Biochemist: The target is an SCP2 sterol-binding domain-containing protein from Clostridia, possibly just one domain of it: MTYEQVVAKVKAKFADADASSIEGTQAIQINLEGKNVEGIFYIEAKDGKVNVEPYDYHDNWATVTIAPTNLLKILDGKLDPAAAYAADKVVINGSADAVMRILKLAK

The starting binder is a nanobody: QVQLQESGGGLVQAGGSLRLSCVASGRTIEDDFVVWFRQAPGKERKFVAAILLETINYAESVKGRFTISRDNAKNTVHLQMNSLKPEDTAVYYCHSKDTITNESYWGKGTQVTVSS

Folding the sequences together gives this model.
């Protein structure tokens, strides 16, 4: 699986997400660290919608370092994000609470 | 030194209730990511419930039966377990993670046994 394929899958999980419960603009930076997949993208909750773009984010609430397989398991509901964080499968710098709120928006 | 002490385990009949407590010393866990795990004999350790500030998460198998809560005045996190089933039998572990340093702390566990 390529970086571009991972980002496309993440975009699909958030395409119809409802972020109306999110106050203001909240964003997290994702740093993918996998054996053959590395790269960055952001997930931004703004104006009731979620935007996923392959760029650095300024003023993000958290930076998340995660393997692509674990991220996709979380988004598919096969791995609880709280369990993954406790097991060090997800490294979070910044607001872990914002990470949990935003990842829960995936459909 | 940081220590987590679980209590409140024991033997209970199916349909009964138990309340677990995790008391911390050596650091204040009010802002920590606190998780209850359980491990049945011969099985992998499994997620039960977590609390971080106002965000609460439950494993699907315990939703509606278990409630995690925090008593910051006593530096304690609780797990209220209702409608207990034999499959809830396990050692229950308290885990606390400092969200700034990413350091993790573990309790030694408390046994919960649910008989039919």
């Amino acid at each position: 699986m390529t970086y571009e394929q991972v980002v496309a899958k993440v975009k699909a999980k958030f395409a119809d997400a409802d972020a109306s419960s999110i106050e203001g603009t909240q964003a997290i930076q994702i740093n993918l660290e996998g054996k053959n997949v590395e790269g960055i993208f952001y997930i931004e909750a703004k104006d009731g919608k979620v935007n996923v773009e392959p760029y650095d984010y300024h003023d993000n609430w958290a930076t998340v370092t995660i393997a692509p397989t674990n991220l996709l398991k979380i988004l598919d509901g096969k791995l609880d994000p709280a369990a993954a964080y406790a097991a060090d499968k997800v490294v979070i710098n910044g607001s872990a609470d914002a990470v949990m709120r935003i990842l829960k928006l995936a459909k | 030194q940081v220590q987590l002490q679980e209590s409140g385990g024991g033997l209970v009949q199916a349909g009964g209730s138990l309340r677990l407590s995790c008391v911390a010393s050596g650091r204040t866990i009010e802002d920590d990511f606190v998780v209850w795990f359980r491990q049945a004999p011969g099985k992998e350790r499994k997620f039960v419930a977590a609390i971080l500030l106002e965000t609460i998460n439950y494993a699907e198998s315990v939703k509606g039966r278990f409630t995690i809560s925090r008593d910051n005045a006593k530096n304690t996190v609780h797990l209220q377990m209702n409608s207990l089933k034999p499959e809830d039998t396990a050692v229950y572990y308290c885990h606390s993670k400092d969200t700034i340093t990413n350091e993790s702390y573990w309790g030694k566990g408390t046994q919960v046994t649910v008989s039919s």

Where do they meet?

Structural biologist: Mainly on the target's helices. The binder's Phe33, Phe37 and Phe47 cover a patch formed by Ala82, Ala83, Tyr85 and Ala86. CDR2 lies against target Ala96 and Asp97, while CDR3 reaches Tyr85 and the loop residue Asp88. Numbering is sequential along each chain, with no antibody scheme. All structures and binding changes here come from computer prediction, with no laboratory measurement.

Biochemist: Take a variant with Val35→Tyr in CDR1, Asn57→Arg in CDR2 and Ser104→Trp in CDR3. How does it compare?

Structural biologist: It is a far poorer predicted binder, with no reliable docked arrangement. Val35 and Ser104 originally graze target Ala86, while Asn57 rests on target Ala82 and hydrogen-bonds to target Lys104. Three larger side chains may crowd the interface, but none can be blamed individually.

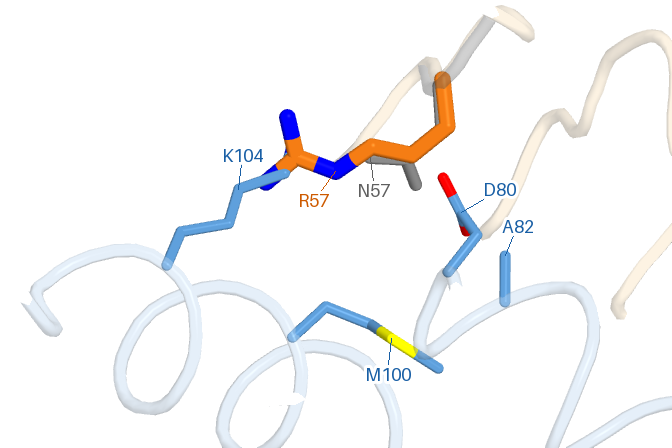
Asn57→Arg laid onto the parent's pose near target Asp80, Ala82, Met100 and Lys104, with the old side chain gray, the new one orange and target residues blue. In every panel, a dashed line is a polar contact in that particular model; a bond that most other predictions lack is treated as absent in the text.

Biochemist: What about Ala50→Leu in CDR2?

Structural biologist: That gives a poorer predicted binder. Ala50 only brushes target Ala82, and with leucine the complex cannot be placed with confidence. Perhaps there is too little room for a branched side chain.

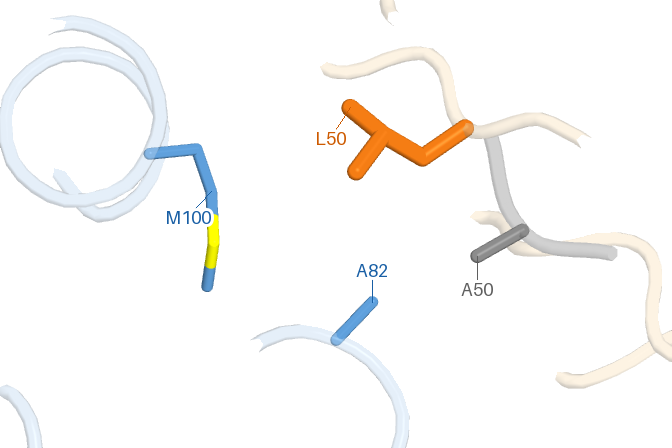
Ala50→Leu beside target Ala82 and Met100.

Biochemist: And Leu52→Phe, in the same loop?

Structural biologist: The variant is a poorer predicted binder. Leu52 nestles against target Ala96 and Asp97, whereas phenylalanine leaves the docking uncertain. A rigid ring may fit this helix surface less well.

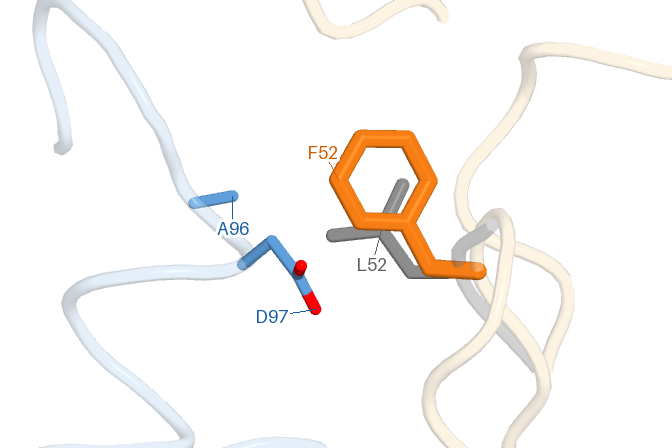
Leu52→Phe beside target Ala96 and Asp97.

Biochemist: What does Phe33→Val do in CDR1?

Structural biologist: It is about as good a predicted binder as the parent sequence, which stays unchanged. Phenylalanine touches target Ala82, Tyr85, Ala86 and Met100, and valine keeps only the first two. New hydrogen bonds to Tyr85 from the binder's Lys97 and Asn102 may offset the lost packing.

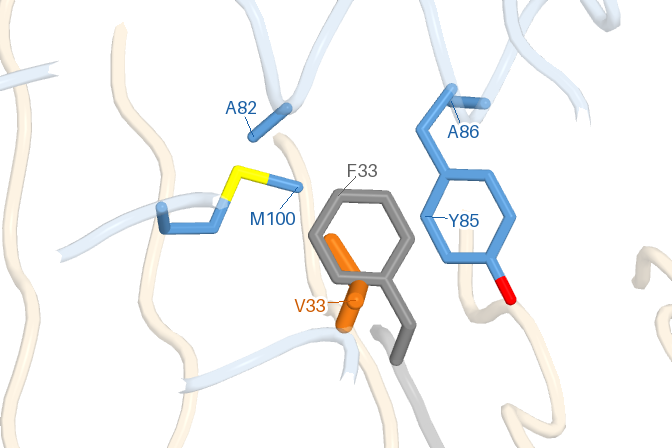
Phe33→Val among target Ala82, Tyr85, Ala86 and Met100.

Biochemist: And Phe33→Tyr?

Structural biologist: This one is a poorer predicted binder, with no dependable binding geometry. The added hydroxyl may be hard to accommodate on the largely nonpolar patch that phenylalanine covers.

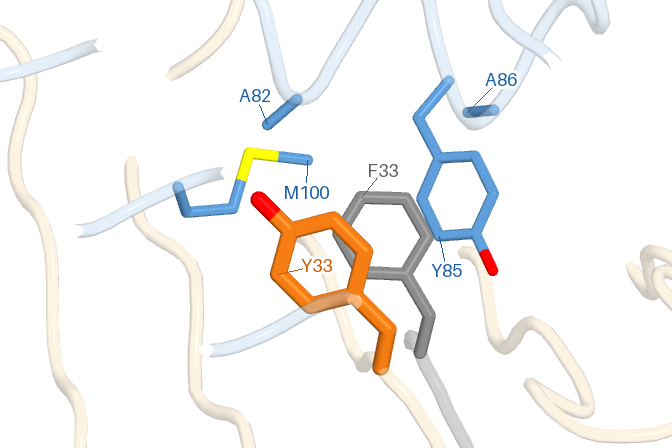
Phe33→Tyr among target Ala82, Tyr85, Ala86 and Met100.

Biochemist: How does Asn102→Gln in CDR3 fare?

Structural biologist: It makes a better predicted binder and becomes the parent sequence. Asparagine just skims target Tyr85, Ile92 and Asn93. Glutamine hydrogen-bonds to Tyr85 and the backbone of Ile92, presumably because an extra methylene brings its amide within reach. The binder's Lys97 also gains a bond to the Tyr85 backbone, though it stops packing against Ala86.

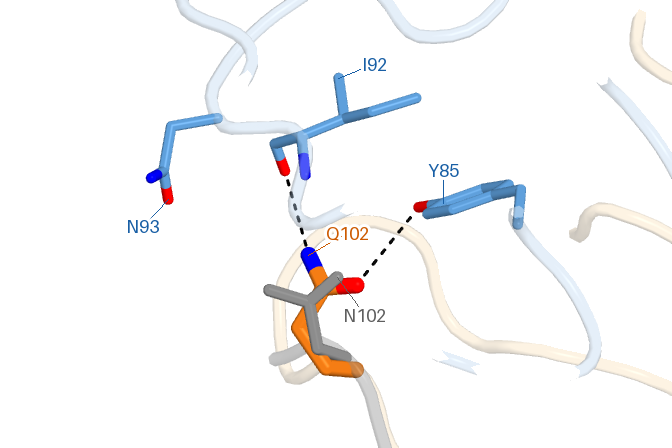
Asn102→Gln near target Tyr85, Ile92 and Asn93.

Biochemist: What happens with Asn57→Ser?

Structural biologist: We get a poorer predicted binder. Asparagine's packing on target Ala82 and hydrogen bond to target Lys104 dwindle to glancing contacts, so serine seems too short. The binder's Thr55 also loses its backbone bond to target Asp97.

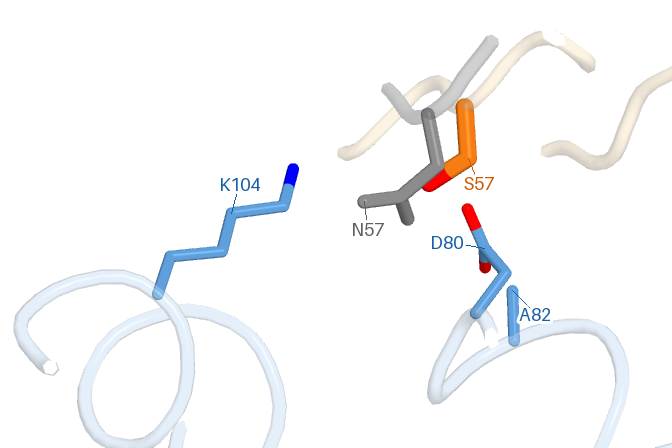
Asn57→Ser near target Asp80, Ala82 and Lys104.

Biochemist: And Thr55→Ile in CDR2?

Structural biologist: A poorer predicted binder results. Threonine hydrogen-bonds to target Asp97 through both backbone and side chain. Isoleucine has no hydroxyl and leans on target Met100 and Arg101 instead, which apparently does not repay the lost bonds here.

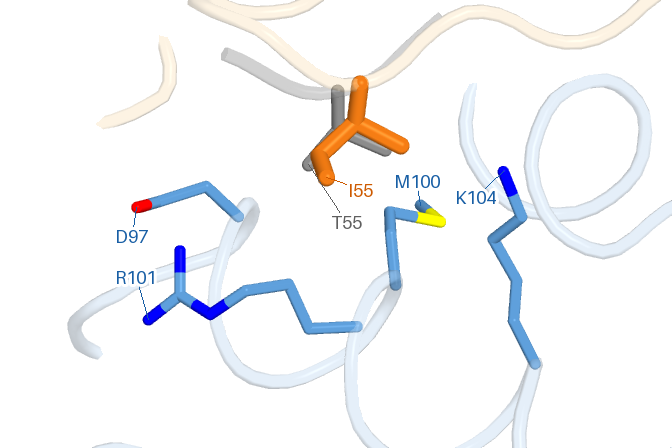
Thr55→Ile near target Asp97, Met100, Arg101 and Lys104.

Biochemist: What about the binder's Ser104→Lys?

Structural biologist: The variant is a better predicted binder, so it is the new parent sequence. Serine has no persistent contact here, while lysine lies against target Asp88 and forms a salt bridge, a likely source of the gain. The binder's Glu54 and Leu52 also pick up contacts with target Asp97 and Met100, respectively, although Phe33 leaves Met100 and Gln102 loses its bond to Tyr85.

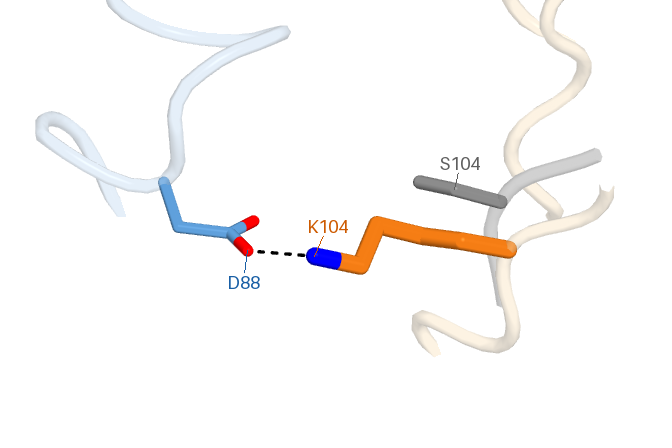
The binder's Ser104→Lys beside target Asp88.

Biochemist: How does Phe33→Val behave in this background?

Structural biologist: Here it is a poorer predicted binder. Valine keeps target Ala82 and Tyr85 but gives up Ala86. Despite some gains elsewhere, the binder's Phe47 loses Ala82 and Glu54 loses its contacts with target Asp97. The cost of a smaller side chain seems to depend on how the rest of the interface settles.

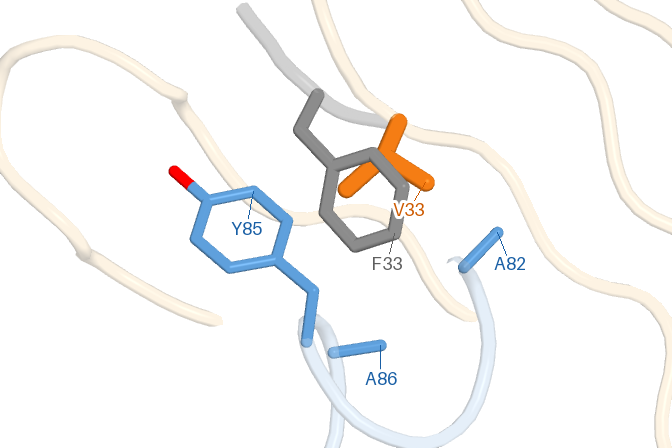
Phe33→Val near target Ala82, Tyr85 and Ala86.

Biochemist: And Thr55→Ile on this parent sequence?

Structural biologist: It is again a poorer predicted binder. Isoleucine touches target Asp97, Met100 and Arg101, but both of threonine's hydrogen bonds to Asp97 disappear, as does the neighboring Glu54's backbone bond. That carboxylate appears to need polar partners.

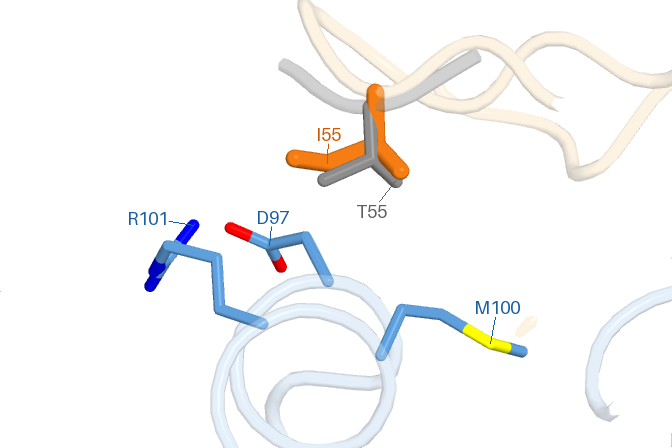
Thr55→Ile near target Asp97, Met100 and Arg101.

Biochemist: Suppose Leu52→Ile, Leu53→Ala and Glu54→Tyr come together in CDR2?

Structural biologist: Together they make a poorer predicted binder. Ile52 keeps target Ala96 and Asp97 but misses Met100, and Ala53 touches Asp97 without leucine's backbone bond. Tyr54 hardly reaches Asp97, dropping glutamate's backbone bond to it and a salt bridge with target Arg101. Any of these losses could matter.

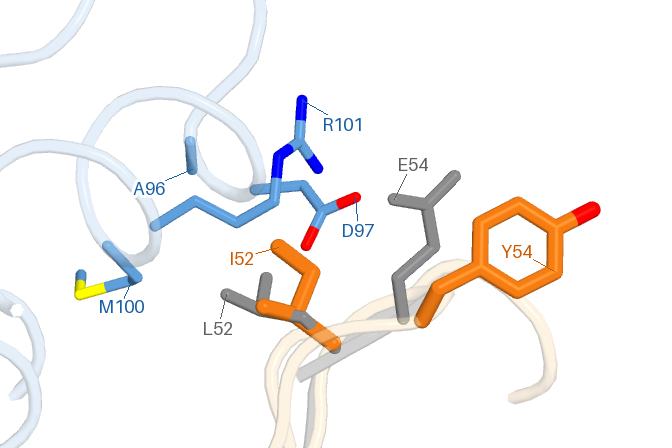
Leu52→Ile and Glu54→Tyr near target Ala96, Asp97, Met100 and Arg101.

Biochemist: What does Leu53→Pro do alone?

Structural biologist: It yields a far better predicted binder and is carried forward. The contacts do not explain this: leucine's backbone bond to target Asp97 goes, and proline scarcely touches that residue. Proline might favor a suitable loop shape, but that is conjecture.

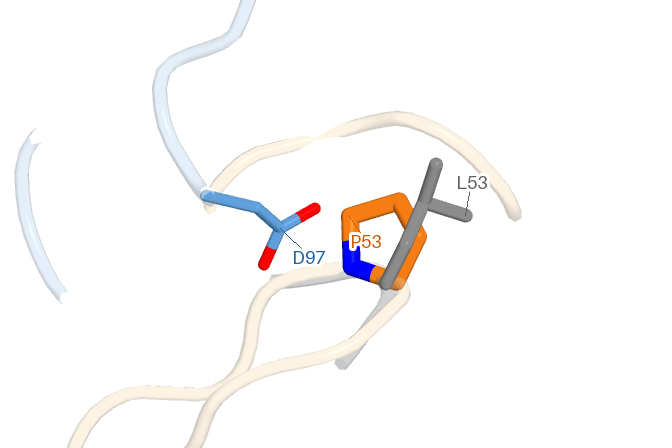
Leu53→Pro beside target Asp97.

Biochemist: With Pro53 in place, how does Thr55→Ile compare?

Structural biologist: It is a far poorer predicted binder. Isoleucine keeps the backbone bond to target Asp97 and adds packing against Met100, but threonine's side-chain bond is gone, plausibly the costly part. The binder's Ile56 also loses its backbone bond to target Lys104.

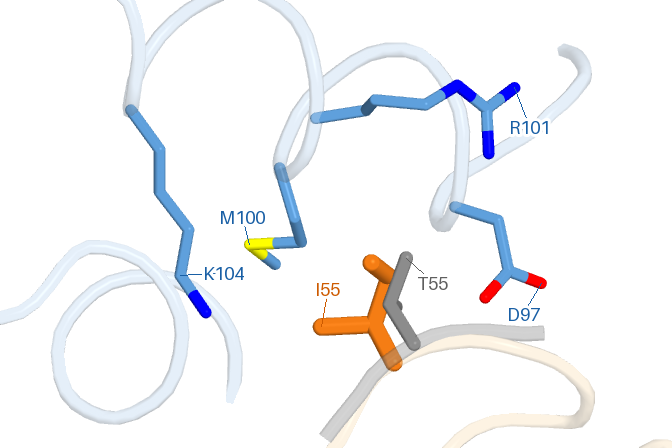
Thr55→Ile near target Asp97, Met100, Arg101 and Lys104.

Biochemist: And Thr55→Trp?

Structural biologist: That too is a far poorer predicted binder. Tryptophan reaches target Ala82 and Met100 but retains only the backbone bond to Asp97. Its bulk may displace its neighbors, since Leu52, Ile56 and Asn57 each lose a contact.

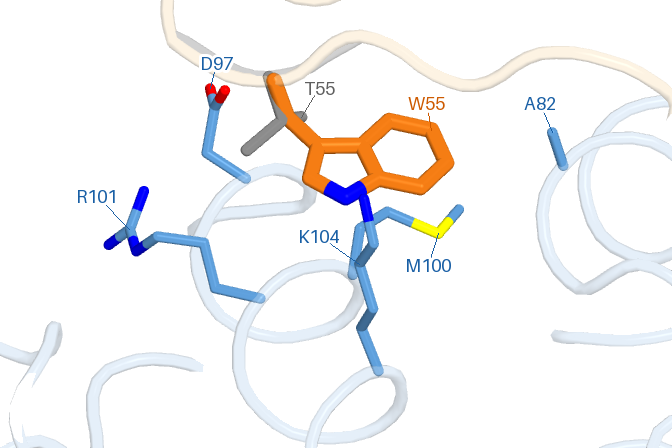
Thr55→Trp near target Ala82, Asp97, Met100, Arg101 and Lys104.

Biochemist: What about Thr55→Asp?

Structural biologist: The result is a far poorer predicted binder. Aspartate keeps the backbone bond and gains a salt bridge with target Arg101, but it puts a negative charge beside target Asp97, where threonine offered a hydroxyl. Repulsion and the missing bond probably outweigh the bridge.

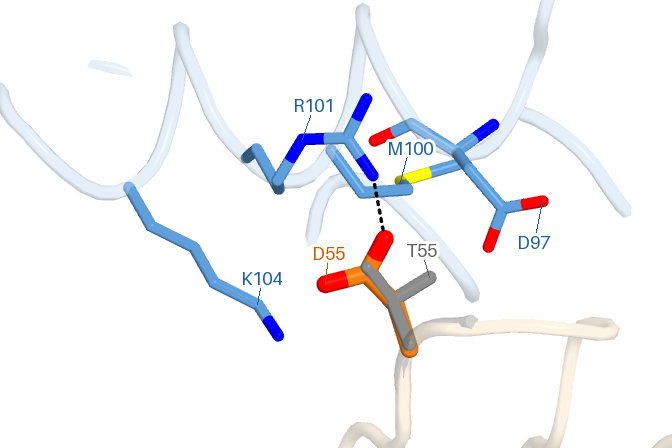
Thr55→Asp near target Asp97, Met100, Arg101 and Lys104.

Biochemist: How does the binder's Ile100→Arg in CDR3 fare?

Structural biologist: It is neither a better nor a poorer predicted binder to any clear degree, and it is not kept. Neither side chain makes lasting contact with the target, so the new charge seems to have no partner.

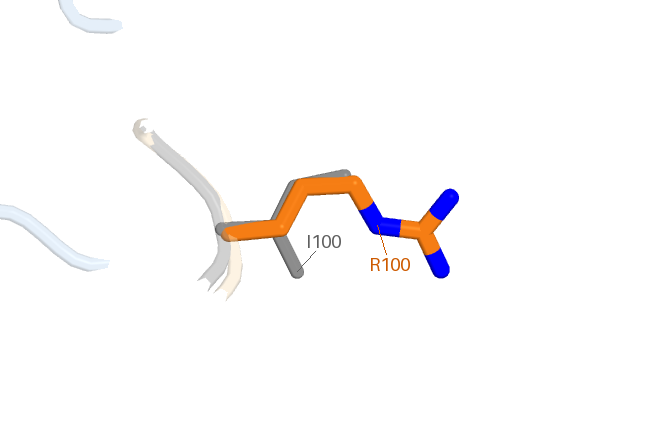
The binder's Ile100→Arg, with no target residue close enough to be drawn.

Biochemist: And the combination of Phe33→Val, Pro53→His and Thr55→Ile?

Structural biologist: This variant is a better predicted binder and becomes the parent sequence. His53 packs against target Asp97 and hydrogen-bonds to it, where proline barely reached. Ile55 gives up threonine's bonds but rests on Asp97 and Met100. Val33 lets go of target Ala86, while the binder's Val35 and Phe37 gain Ala82 and Ala83, and Asn57 bonds to target Asp80. Histidine may take over threonine's polar role, freeing position 55 to be hydrophobic, but no variant isolates its contribution.

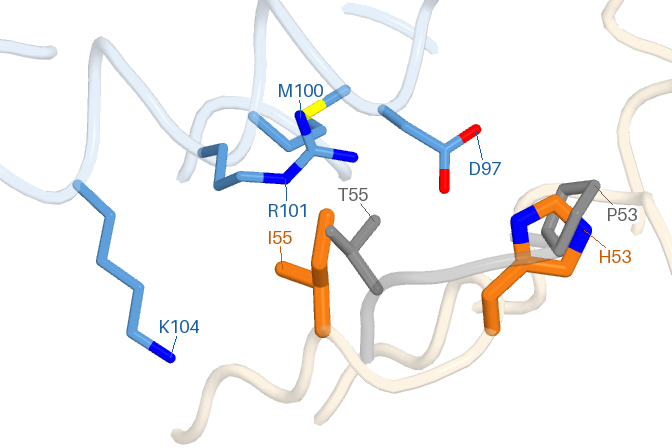
Thr55→Ile and Pro53→His near target Asp97, Met100, Arg101 and Lys104.

Biochemist: From there, what does Ile55→Val do?

Structural biologist: It makes a far poorer predicted binder. Isoleucine spans target Asp97 and Met100, whereas valine touches Met100 and Arg101 and loses Asp97. One carbon shorter and with no hydroxyl, it may supply neither isoleucine's fit nor threonine's bonding.

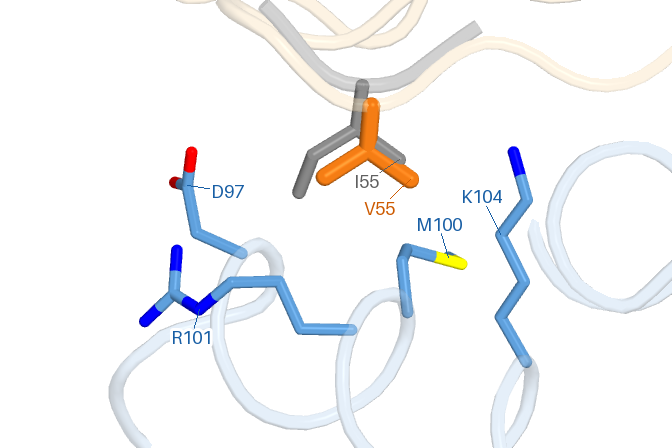
Ile55→Val near target Asp97, Met100, Arg101 and Lys104.

Biochemist: Which design is best overall?

Structural biologist: The one carrying Phe33→Val, Leu53→His, Thr55→Ile, Asn102→Gln and Ser104→Lys relative to the start. It is a far better predicted binder than the starting nanobody, and its interface is modelled with confidence.

Its sequence is: QVQLQESGGGLVQAGGSLRLSCVASGRTIEDDVVVWFRQAPGKERKFVAAILHEIINYAESVKGRFTISRDNAKNTVHLQMNSLKPEDTAVYYCHSKDTITQEKYWGKGTQVTVSS

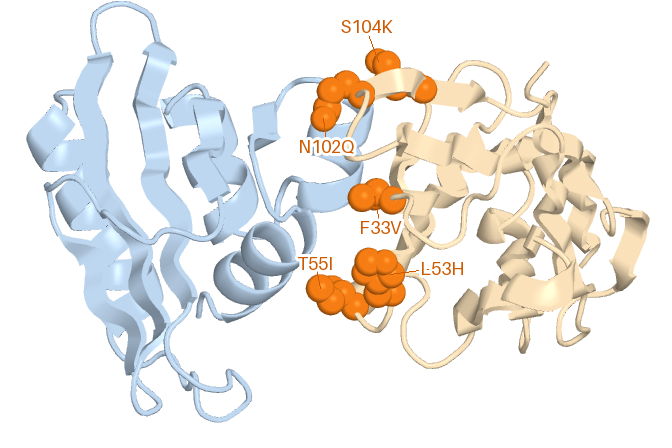
The whole final complex, with the target pale blue, the binder pale orange and side chains that differ from the start as orange spheres.

Biochemist: So what does this target want from a binder?

Structural biologist: The predictions favor nonpolar cover for target Ala82, Ala83, Tyr85 and Ala86, supplied here by the binder's Val33, Val35, Phe37 and Phe47. In CDR3 they favor long polar side chains: lysines at 97 and 104 to pair with target Asp88, and glutamine at 102 to reach Tyr85.

In CDR2 they favor leucine at 52 against target Ala96, asparagine at 57 to bond with target Asp80 and Lys104, and a side-chain hydrogen-bond partner for target Asp97. That partner can be Thr55, or His53 with Ile55 packed against target Met100. Val33 and Ile55 improve the prediction only in combination with His53, so neither should be borrowed alone.

The predictions argue against extra bulk at binder positions 50 and 52, tyrosine at 33, serine at 57, and tryptophan, aspartate or valine at 55. Above all, avoid taking a hydrogen bond away from target Asp97's side-chain partner without supplying another.